A binder for this site on the cyclic-phosphate processing Receiver domain-containing protein from Oscillospiraceae has to satisfy two kinds of chemistry at once. Exposed aliphatic and aromatic side chains lie beside aspartates and arginines, so covering the nonpolar surface risks stripping water from charged groups that then need new partners.

Target sequence: MGLKLFVDDTRDFPKGYECVRSYDDCIMYFRLFGDFDHVSLDYHLGEEHTGLDILKWMKENGKEPKHINIHSNHIVGMREMKKYAEENFKNSVITMNTLYK

Starting minibinder, 92 residues: MDEEELKKLVKIWLKLINAVMKDDTKEFRKYAKQMYELLKDETSEKAKKYLKHLFSLINAFEKGDEKEVRKYLKKMRKTLMEMLDEVLKENQ

The two are predicted to dock like this:
């Protein structure tokens, strides 16, 4: 799959990405489309679930994009996501960009 | 409804949510119409339920009733997940 996924509850969607605004829609998209080459995740999704929960679901369900980017201004959440992603997605490139870095 | 039609529906669903988030009435009406056209001839009970929720969402959005908009977006998402479960079971 050559698709890119951007998960963010509020930001404008970048061009060239499939875009979702919630945890459940993200899970639905993975279930329906399989996997993505690139996934960019925010930590805060405006709901109980976070971007960390998406990473956990991806690990549990065998999703392994080539690139996982974390685009968040939430320092603690971003560090948790980075740690989890590096430990559980060893074959993925893990990057961190703040929204306005 | 087959998997390809569900993929079309999910893509329209995401665009509709984005229009709601931006409070973009023109985009909302555009994608609500596309969603209606995709679903109008579907006979399944879940597709009919989803379409009923779409009409409720349209009414709530046109009134500017943010609580009702949120309510029907949640109901639509739940119904869409149920449709996905059925489609993926059939494809196993």
């Amino acid at each position: 799959m050559g698709l890119k996924l951007f998960v963010d509850d509020t930001r404008d969607f970048p061009k060239g990405y499939e875009c979702v605004r919630s945890y459940d829609d993200c899970i639905m998209y993975f279930r329906l489309f399989g996997d993505f080459d690139h996934v960019s995740l925010d930590y805060h999704l405006g709901e109980e679930h976070t971007g960390l929960d998406i990473l956990k679901w991806m690990k549990e369900n065998g999703k392994e994009p080539k690139h996982i980017n974390i685009h968040s201004n939430h320092i603690v959440g971003m560090r948790e996501m980075k740690k989890y992603a590096e430990e559980n997605f060893k074959n993925s490139v893990i990057t961190m960009n703040t929204l306005y870095k | 409804m087959d998997e390809e039609e569900l993929k079309k529906l999910v893509k329209i669903w995401l665009k509709l949510i984005n229009a709601v988030m931006k409070d973009d009435t023109k985009e909302f009406r555009k994608y609500a119409k596309q969603m209606y056209e995709l679903l109008k001839d579907e006979t399944s009970e879940k597709a009919k339920k989803y379409l009923k929720h779409l009409f409720s969402l349209i009414n709530a959005f046109e009134k500017g009733d943010e609580k009702e908009v949120r309510k029907y977006l949640k109901k639509m998402r739940k119904t869409l997940m149920e449709m996905l479960d059925e489609v993926l079971k059939e494809n196993q």

All structures and binding changes described here come from prediction, and none is measured.

The binder meets the target with two helices. Helix 1 runs from the target's Leu32 and Phe33, past Tyr29 and Asp25, to the loops bearing Arg21 and Asp12. Helix 4 lies along the target's Asp24, Asp25, Met28 and Arg31. Each candidate introduces mutations into the template, meaning the best binder so far, and is compared with it.

## Candidate 1: R77N

Arg77, in helix 4, lies against the target's Asp24 and forms a salt bridge with its Asp25. R77N is expected to weaken binding, and the variant cannot be placed reliably on the target. Asparagine, being short and neutral, probably cannot replace a positive charge beside two carboxylates.

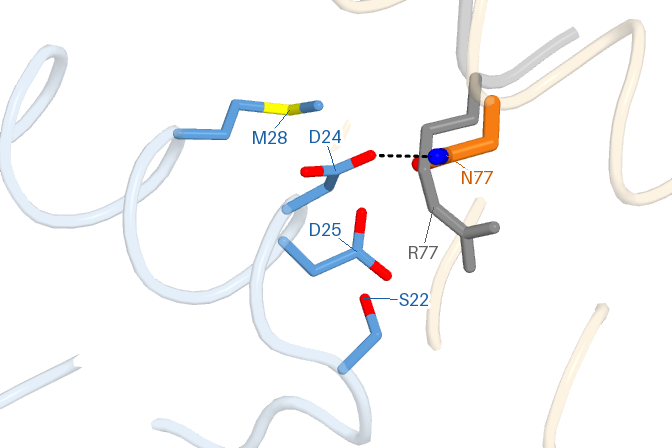
R77N near target Ser22, Asp24, Asp25 and Met28, with the old side chain gray, the new one orange and the target's residues blue. Here and below, any dashes link polar atoms that lie close in one sampled model; some don't hold up in repeat predictions, and the text doesn't count them.

## Candidate 2: M21V/M81Q

Met21 in helix 1 rests on target Arg21, and Met81 in helix 4 on target Met28. One would expect the M21V/M81Q variant to bind more tightly than the template, which it replaces. Val21 keeps its contact, Gln81 only grazes target Asp24 and Met28, and the binder's Leu14 now reaches target Glu18. Valine may do methionine's job with less flexibility to lose, although either mutation could be responsible.

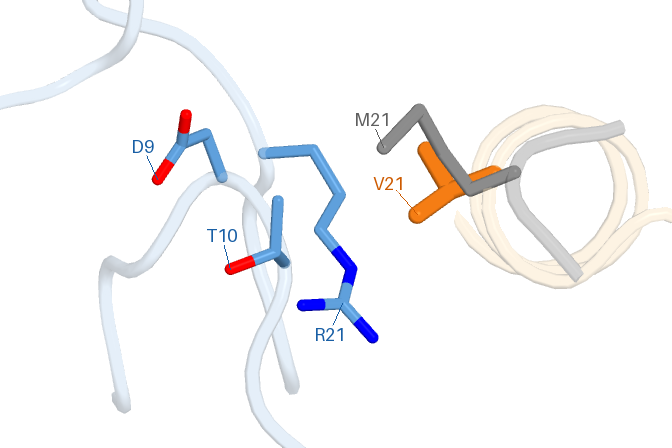
M21V beside target Asp9, Thr10 and Arg21.

## Candidate 3: K7T/K22L

In helix 1, Lys7 lies across target Leu32 and Phe33, while Lys22 brushes target Asp12. The predicted affinity conferred by K7T/K22L trails that of the template by a wide margin, and no dependable complex emerges. Threonine may be too short to replace lysine's methylene chain as a hydrophobic cover, but its effect is not isolated.

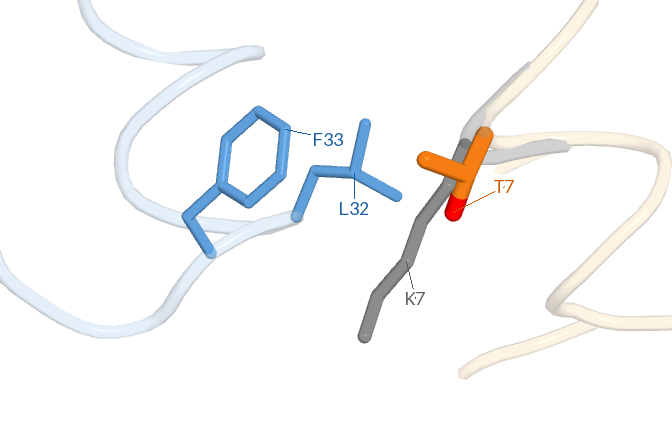
K7T beside target Leu32 and Phe33.

## Candidate 4: K7A/L84Q

Lys7 changes again, now with Leu84 of helix 4, which sits among target Met28, Arg31 and Leu32. K7A/L84Q is expected to weaken binding greatly. The binder's placement becomes uncertain, plausibly because both mutations withdraw nonpolar surface from around target Leu32.

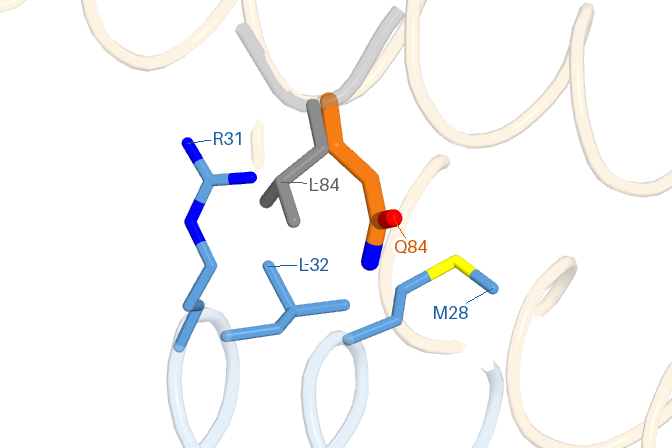
L84Q, laid onto the earlier design's pose, with target Met28, Arg31 and Leu32.

## Candidate 5: L6V/V21Q

Leu6 and Val21, toward opposite ends of helix 1, touch target Leu32 and Arg21 respectively. One would expect the L6V/V21Q variant to bind far more weakly than the template. No trustworthy arrangement is found; shortening one hydrophobic contact and making the other polar may loosen both ends of the helix.

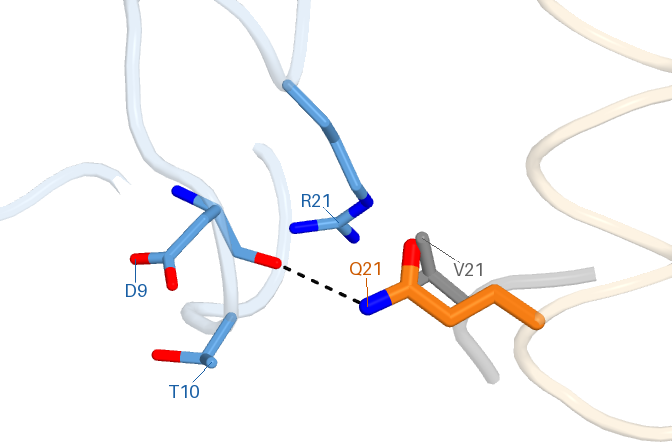
V21Q near target Asp9, Thr10 and Arg21.

## Candidate 6: K11L/K22M

Lys11 in helix 1 leans on target Phe33, and Lys22 has only marginal contact with target Asp12. The modelled affinity conferred by K11L/K22M exceeds that of the template, and both mutations are carried forward. Leu11 meets target Glu18 as well as Phe33, Met22 settles against target Asp12, and Gln81 closes on target Met28. Leucine may suit the aromatic ring without bringing a charge to desolvate, though the gain belongs to the pair.

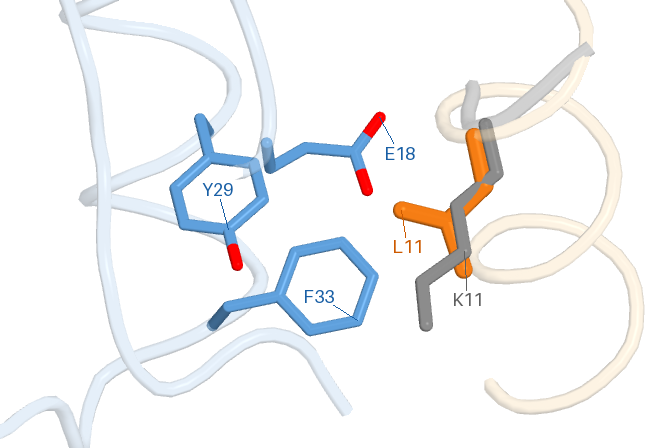
K11L among target Glu18, Tyr29 and Phe33.

## Candidate 7: Q81E

Gln81 now rests against target Met28. Q81E, which changes charge with little change in shape, is expected to weaken binding. The new carboxylate sits close to target Asp24, making repulsion the likely cause.

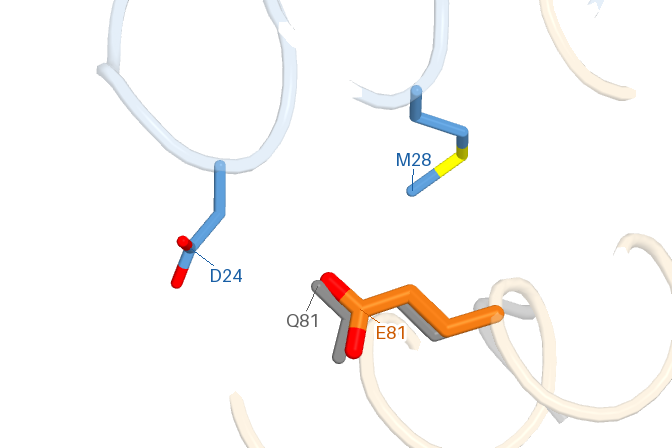
Q81E beside target Asp24 and Met28.

## Candidate 8: L14N/R77N

Leu14, midway along helix 1, contacts target Val20, Asp25 and Tyr29, and Arg77 pairs with the same aspartate. One would expect the L14N/R77N variant to bind much more weakly than the template. Its position on the target is unresolved. R77N is already unfavorable alone, and an amide in leucine's largely nonpolar niche may add to the cost.

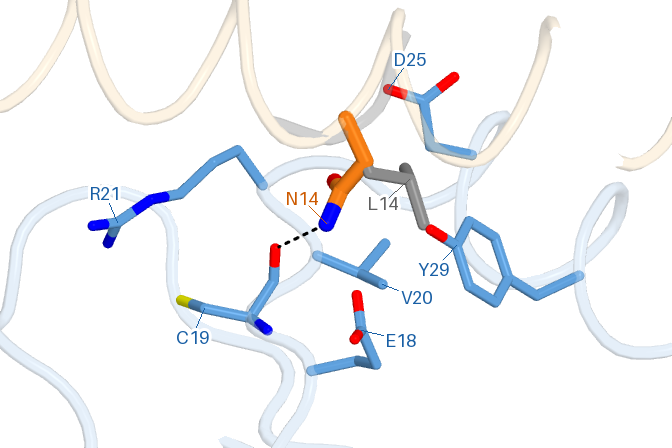
L14N with target residues including Val20, Asp25 and Tyr29.

## Candidate 9: I17V/N18S

Two helix 1 neighbors engage target Arg21, Ile17 through packing and Asn18 through a hydrogen bond. The computed affinity conferred by I17V/N18S exceeds that of the template, so this candidate takes its place. Val17 retains its contact, while Ser18 both hydrogen-bonds to the arginine and fits against it. The smaller side chains together may let the helix sit more snugly.

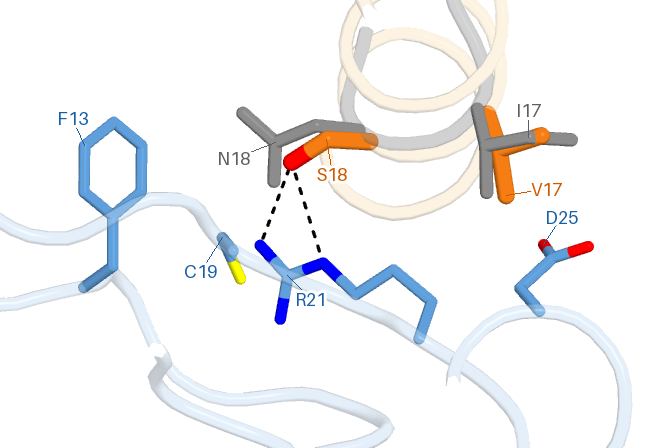
I17V/N18S near target Phe13, Cys19, Arg21 and Asp25.

## Candidate 10: L6F/L84M

Leu6 and Leu84 both touch target Leu32, and Leu84 also meets target Met28 and Arg31. L6F/L84M is expected to weaken binding. Both new residues keep the same partners, and Val21 gains target Thr10, so the contacts do not explain the decline. A bulkier ring or a longer, more flexible chain may simply fit less well.

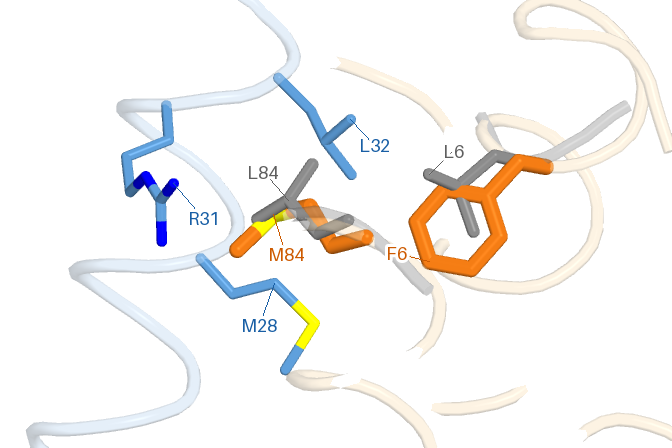
L6F/L84M around target Met28, Arg31 and Leu32.

## Candidate 11: L11F/R77A

Leu11 contacts target Glu18 and Phe33, and Arg77 supplies the salt bridge to target Asp25. One would expect the L11F/R77A variant to bind far more weakly than the template. No reliable binding mode appears, as with the earlier replacements of Arg77. The lost charge is therefore a likely contributor, and phenylalanine's own effect remains unknown.

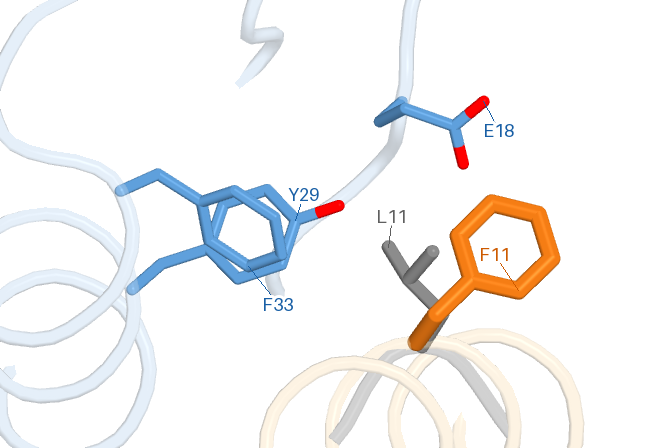
L11F among target Glu18, Tyr29 and Phe33.

## Candidate 12: W13H

Trp13 in helix 1 lies against target Asp25 and hydrogen-bonds to it. W13H is expected to weaken binding severely, and leaves the complex ill defined. Histidine can also donate a hydrogen bond, but its smaller ring probably lacks the reach and covering surface of the indole.

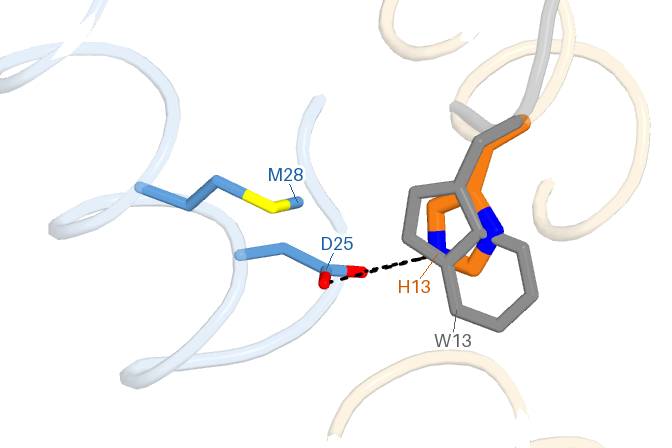
W13H beside target Asp25 and Met28.

## Candidate 13: L84V/D85S

In helix 4, Leu84 contacts target Met28, Arg31 and Leu32, and Asp85 forms a salt bridge with that arginine. The predicted affinity conferred by L84V/D85S roughly equals that of the template, which is retained. Val84 no longer reaches the arginine, Ser85 hydrogen-bonds to it, and the binder's Val10 trades target Met28 for Phe33. The two mutations could be individually neutral or could offset each other.

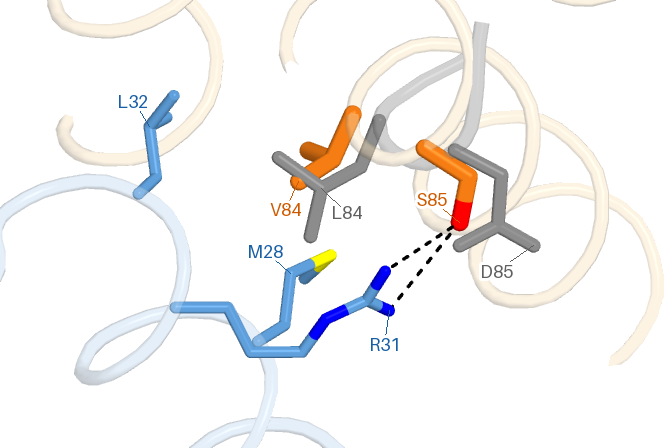
L84V/D85S near target Met28, Arg31 and Leu32.

## Candidate 14: E3S

Glu3, at the start of helix 1, only skims target Leu32. One would expect the E3S variant to bind about as tightly as the template, and it is not adopted. Ser3 is equally peripheral, which suggests that this position contributes little.

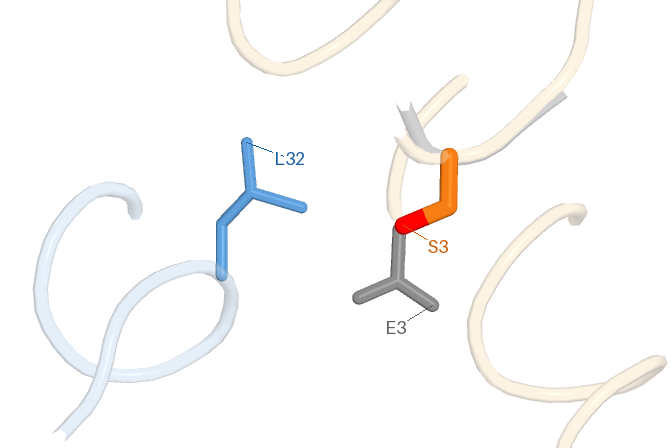
E3S near target Leu32.

## Candidate 15: S18W/M22D

Ser18 hydrogen-bonds to target Arg21, and Met22 lies against target Asp12. The modelled affinity conferred by S18W/M22D falls far below that of the template, with no credible placement of the binder. Tryptophan may crowd a space that suits serine, and aspartate may be repelled by target Asp12; either could account for the loss.

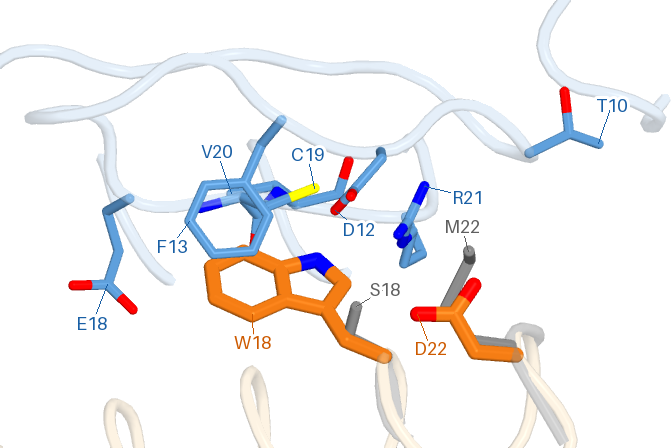
S18W/M22D, laid onto the earlier design's pose, with target residues including Asp12, Phe13 and Arg21.

## Candidate 16: L14R/L88Q

Leu14 occupies the niche formed by target Val20, Asp25 and Tyr29, while Leu88, late in helix 4, touches target Arg31. L14R/L88Q is expected to weaken binding sharply, and the new contacts cannot be assigned with confidence. Both candidates that replace Leu14 fare poorly, hinting at a preference for a nonpolar residue, although each carries a second mutation.

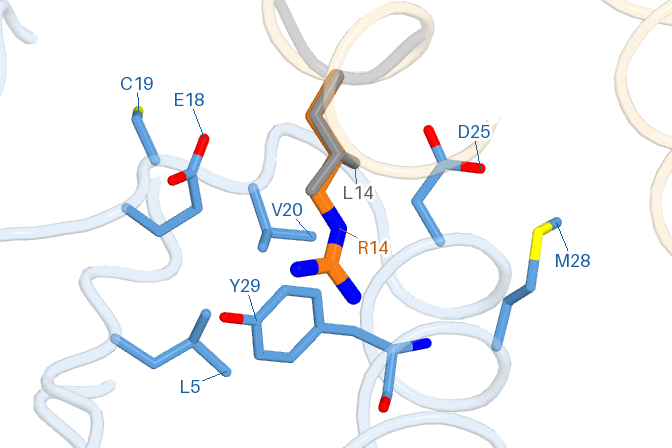
L14R, laid onto the earlier design's pose, with target residues including Val20, Asp25 and Tyr29.

## Candidate 17: L84V

Leu84, set among target Met28, Arg31 and Leu32, now changes alone. One would expect the L84V variant to bind more tightly than the template, and the mutation is kept. Val84 holds target Met28 and Leu32 but releases Arg31, and the binder's Val10 loses target Met28. Lost contacts do not explain a gain, though a compact side chain may seat the helix better. Comparison with candidate 13 implies that D85S cancels this benefit, probably by removing the salt bridge.

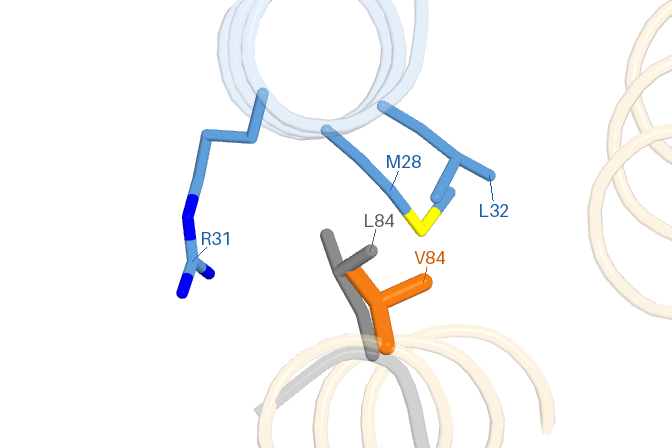
L84V among target Met28, Arg31 and Leu32.

## Candidate 18: W13K

Trp13 offers target Asp25 both a hydrogen bond and a broad ring surface. The computed affinity conferred by W13K lags far behind that of the template. Lys13 forms a salt bridge with the aspartate and Val21 gains target Thr10, but Arg77 loses its packing against target Asp25. An added charge pair apparently cannot replace the indole's size and rigidity, consistent with the histidine result.

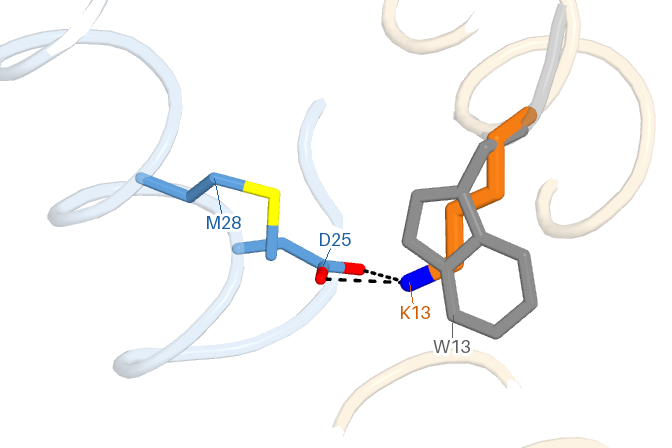
W13K beside target Asp25 and Met28.

## Candidate 19: S18D/Q81E

Ser18 hydrogen-bonds to target Arg21, and Gln81 makes only glancing contact with target Asp24 and Met28 in this template. S18D/Q81E is expected to weaken binding. Asp18 gains a salt bridge to the arginine, but Glu81 again approaches target Asp24. Because Q81E is unfavorable alone, repulsion may suffice as an explanation, leaving the value of Asp18 unsettled.

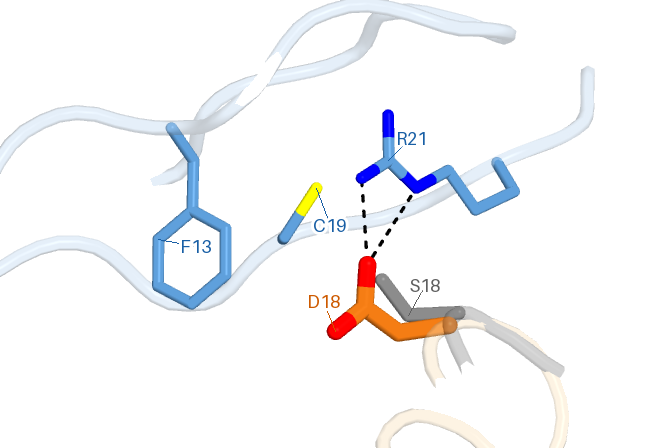
S18D near target Phe13, Cys19 and Arg21.

## The resulting design

The best design overall is candidate 17, which carries K11L/I17V/N18S/M21V/K22M/M81Q/L84V. It is predicted to bind far better than the starting design, and its interface is modelled with confidence.

Final sequence: MDEEELKKLVLIWLKLVSAVVMDDTKEFRKYAKQMYELLKDETSEKAKKYLKHLFSLINAFEKGDEKEVRKYLKKMRKTLQEMVDEVLKENQ

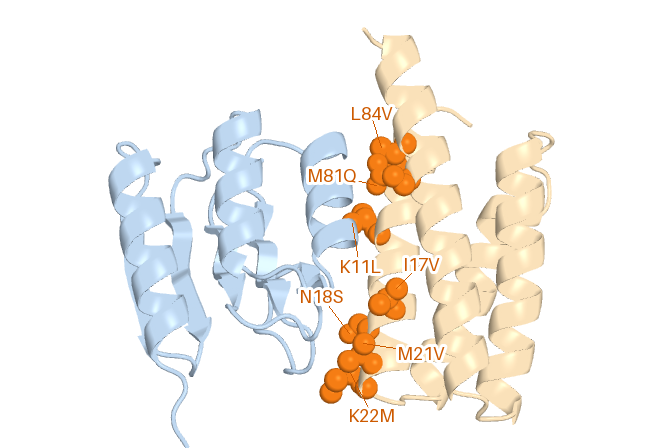
The whole final complex, with the target pale blue, the binder pale orange and side chains that differ from the start as orange spheres.

## What the target asks of a binder

The predictions favor a binder that engages target Asp25 with both Trp13 and Arg77, the first supplying a large hydrogen-bonding ring and the second a long, positively charged side chain. Single mutations support both choices. They also favor a compact valine at 84 against target Met28 and Leu32, with Asp85 retained to pair with target Arg31.

Paired mutations give less direct support for the rest. Leu6, the long chain of Lys7, and Leu11 cover the target's Leu32 and Phe33, while Leu14 fits between its Val20 and Tyr29. Around target Arg21, the favored binder residues are small: Val17, Val21 and a hydrogen-bonding Ser18. The binder's Val10, Leu80 and Leu88 add nonpolar contacts and its Lys15 pairs with target Glu18, although none of these is tested alone.

The predictions disfavor replacing Trp13 or Arg77 and placing a negative charge at 81, beside target Asp24. More tentatively, they argue against short side chains at 7, polar ones at 14, 21 or 84, bulk at 18 and an acid at 22. Extra contacts alone do not ensure better predicted binding at this site, where the fit and charge of each side chain appear to matter more.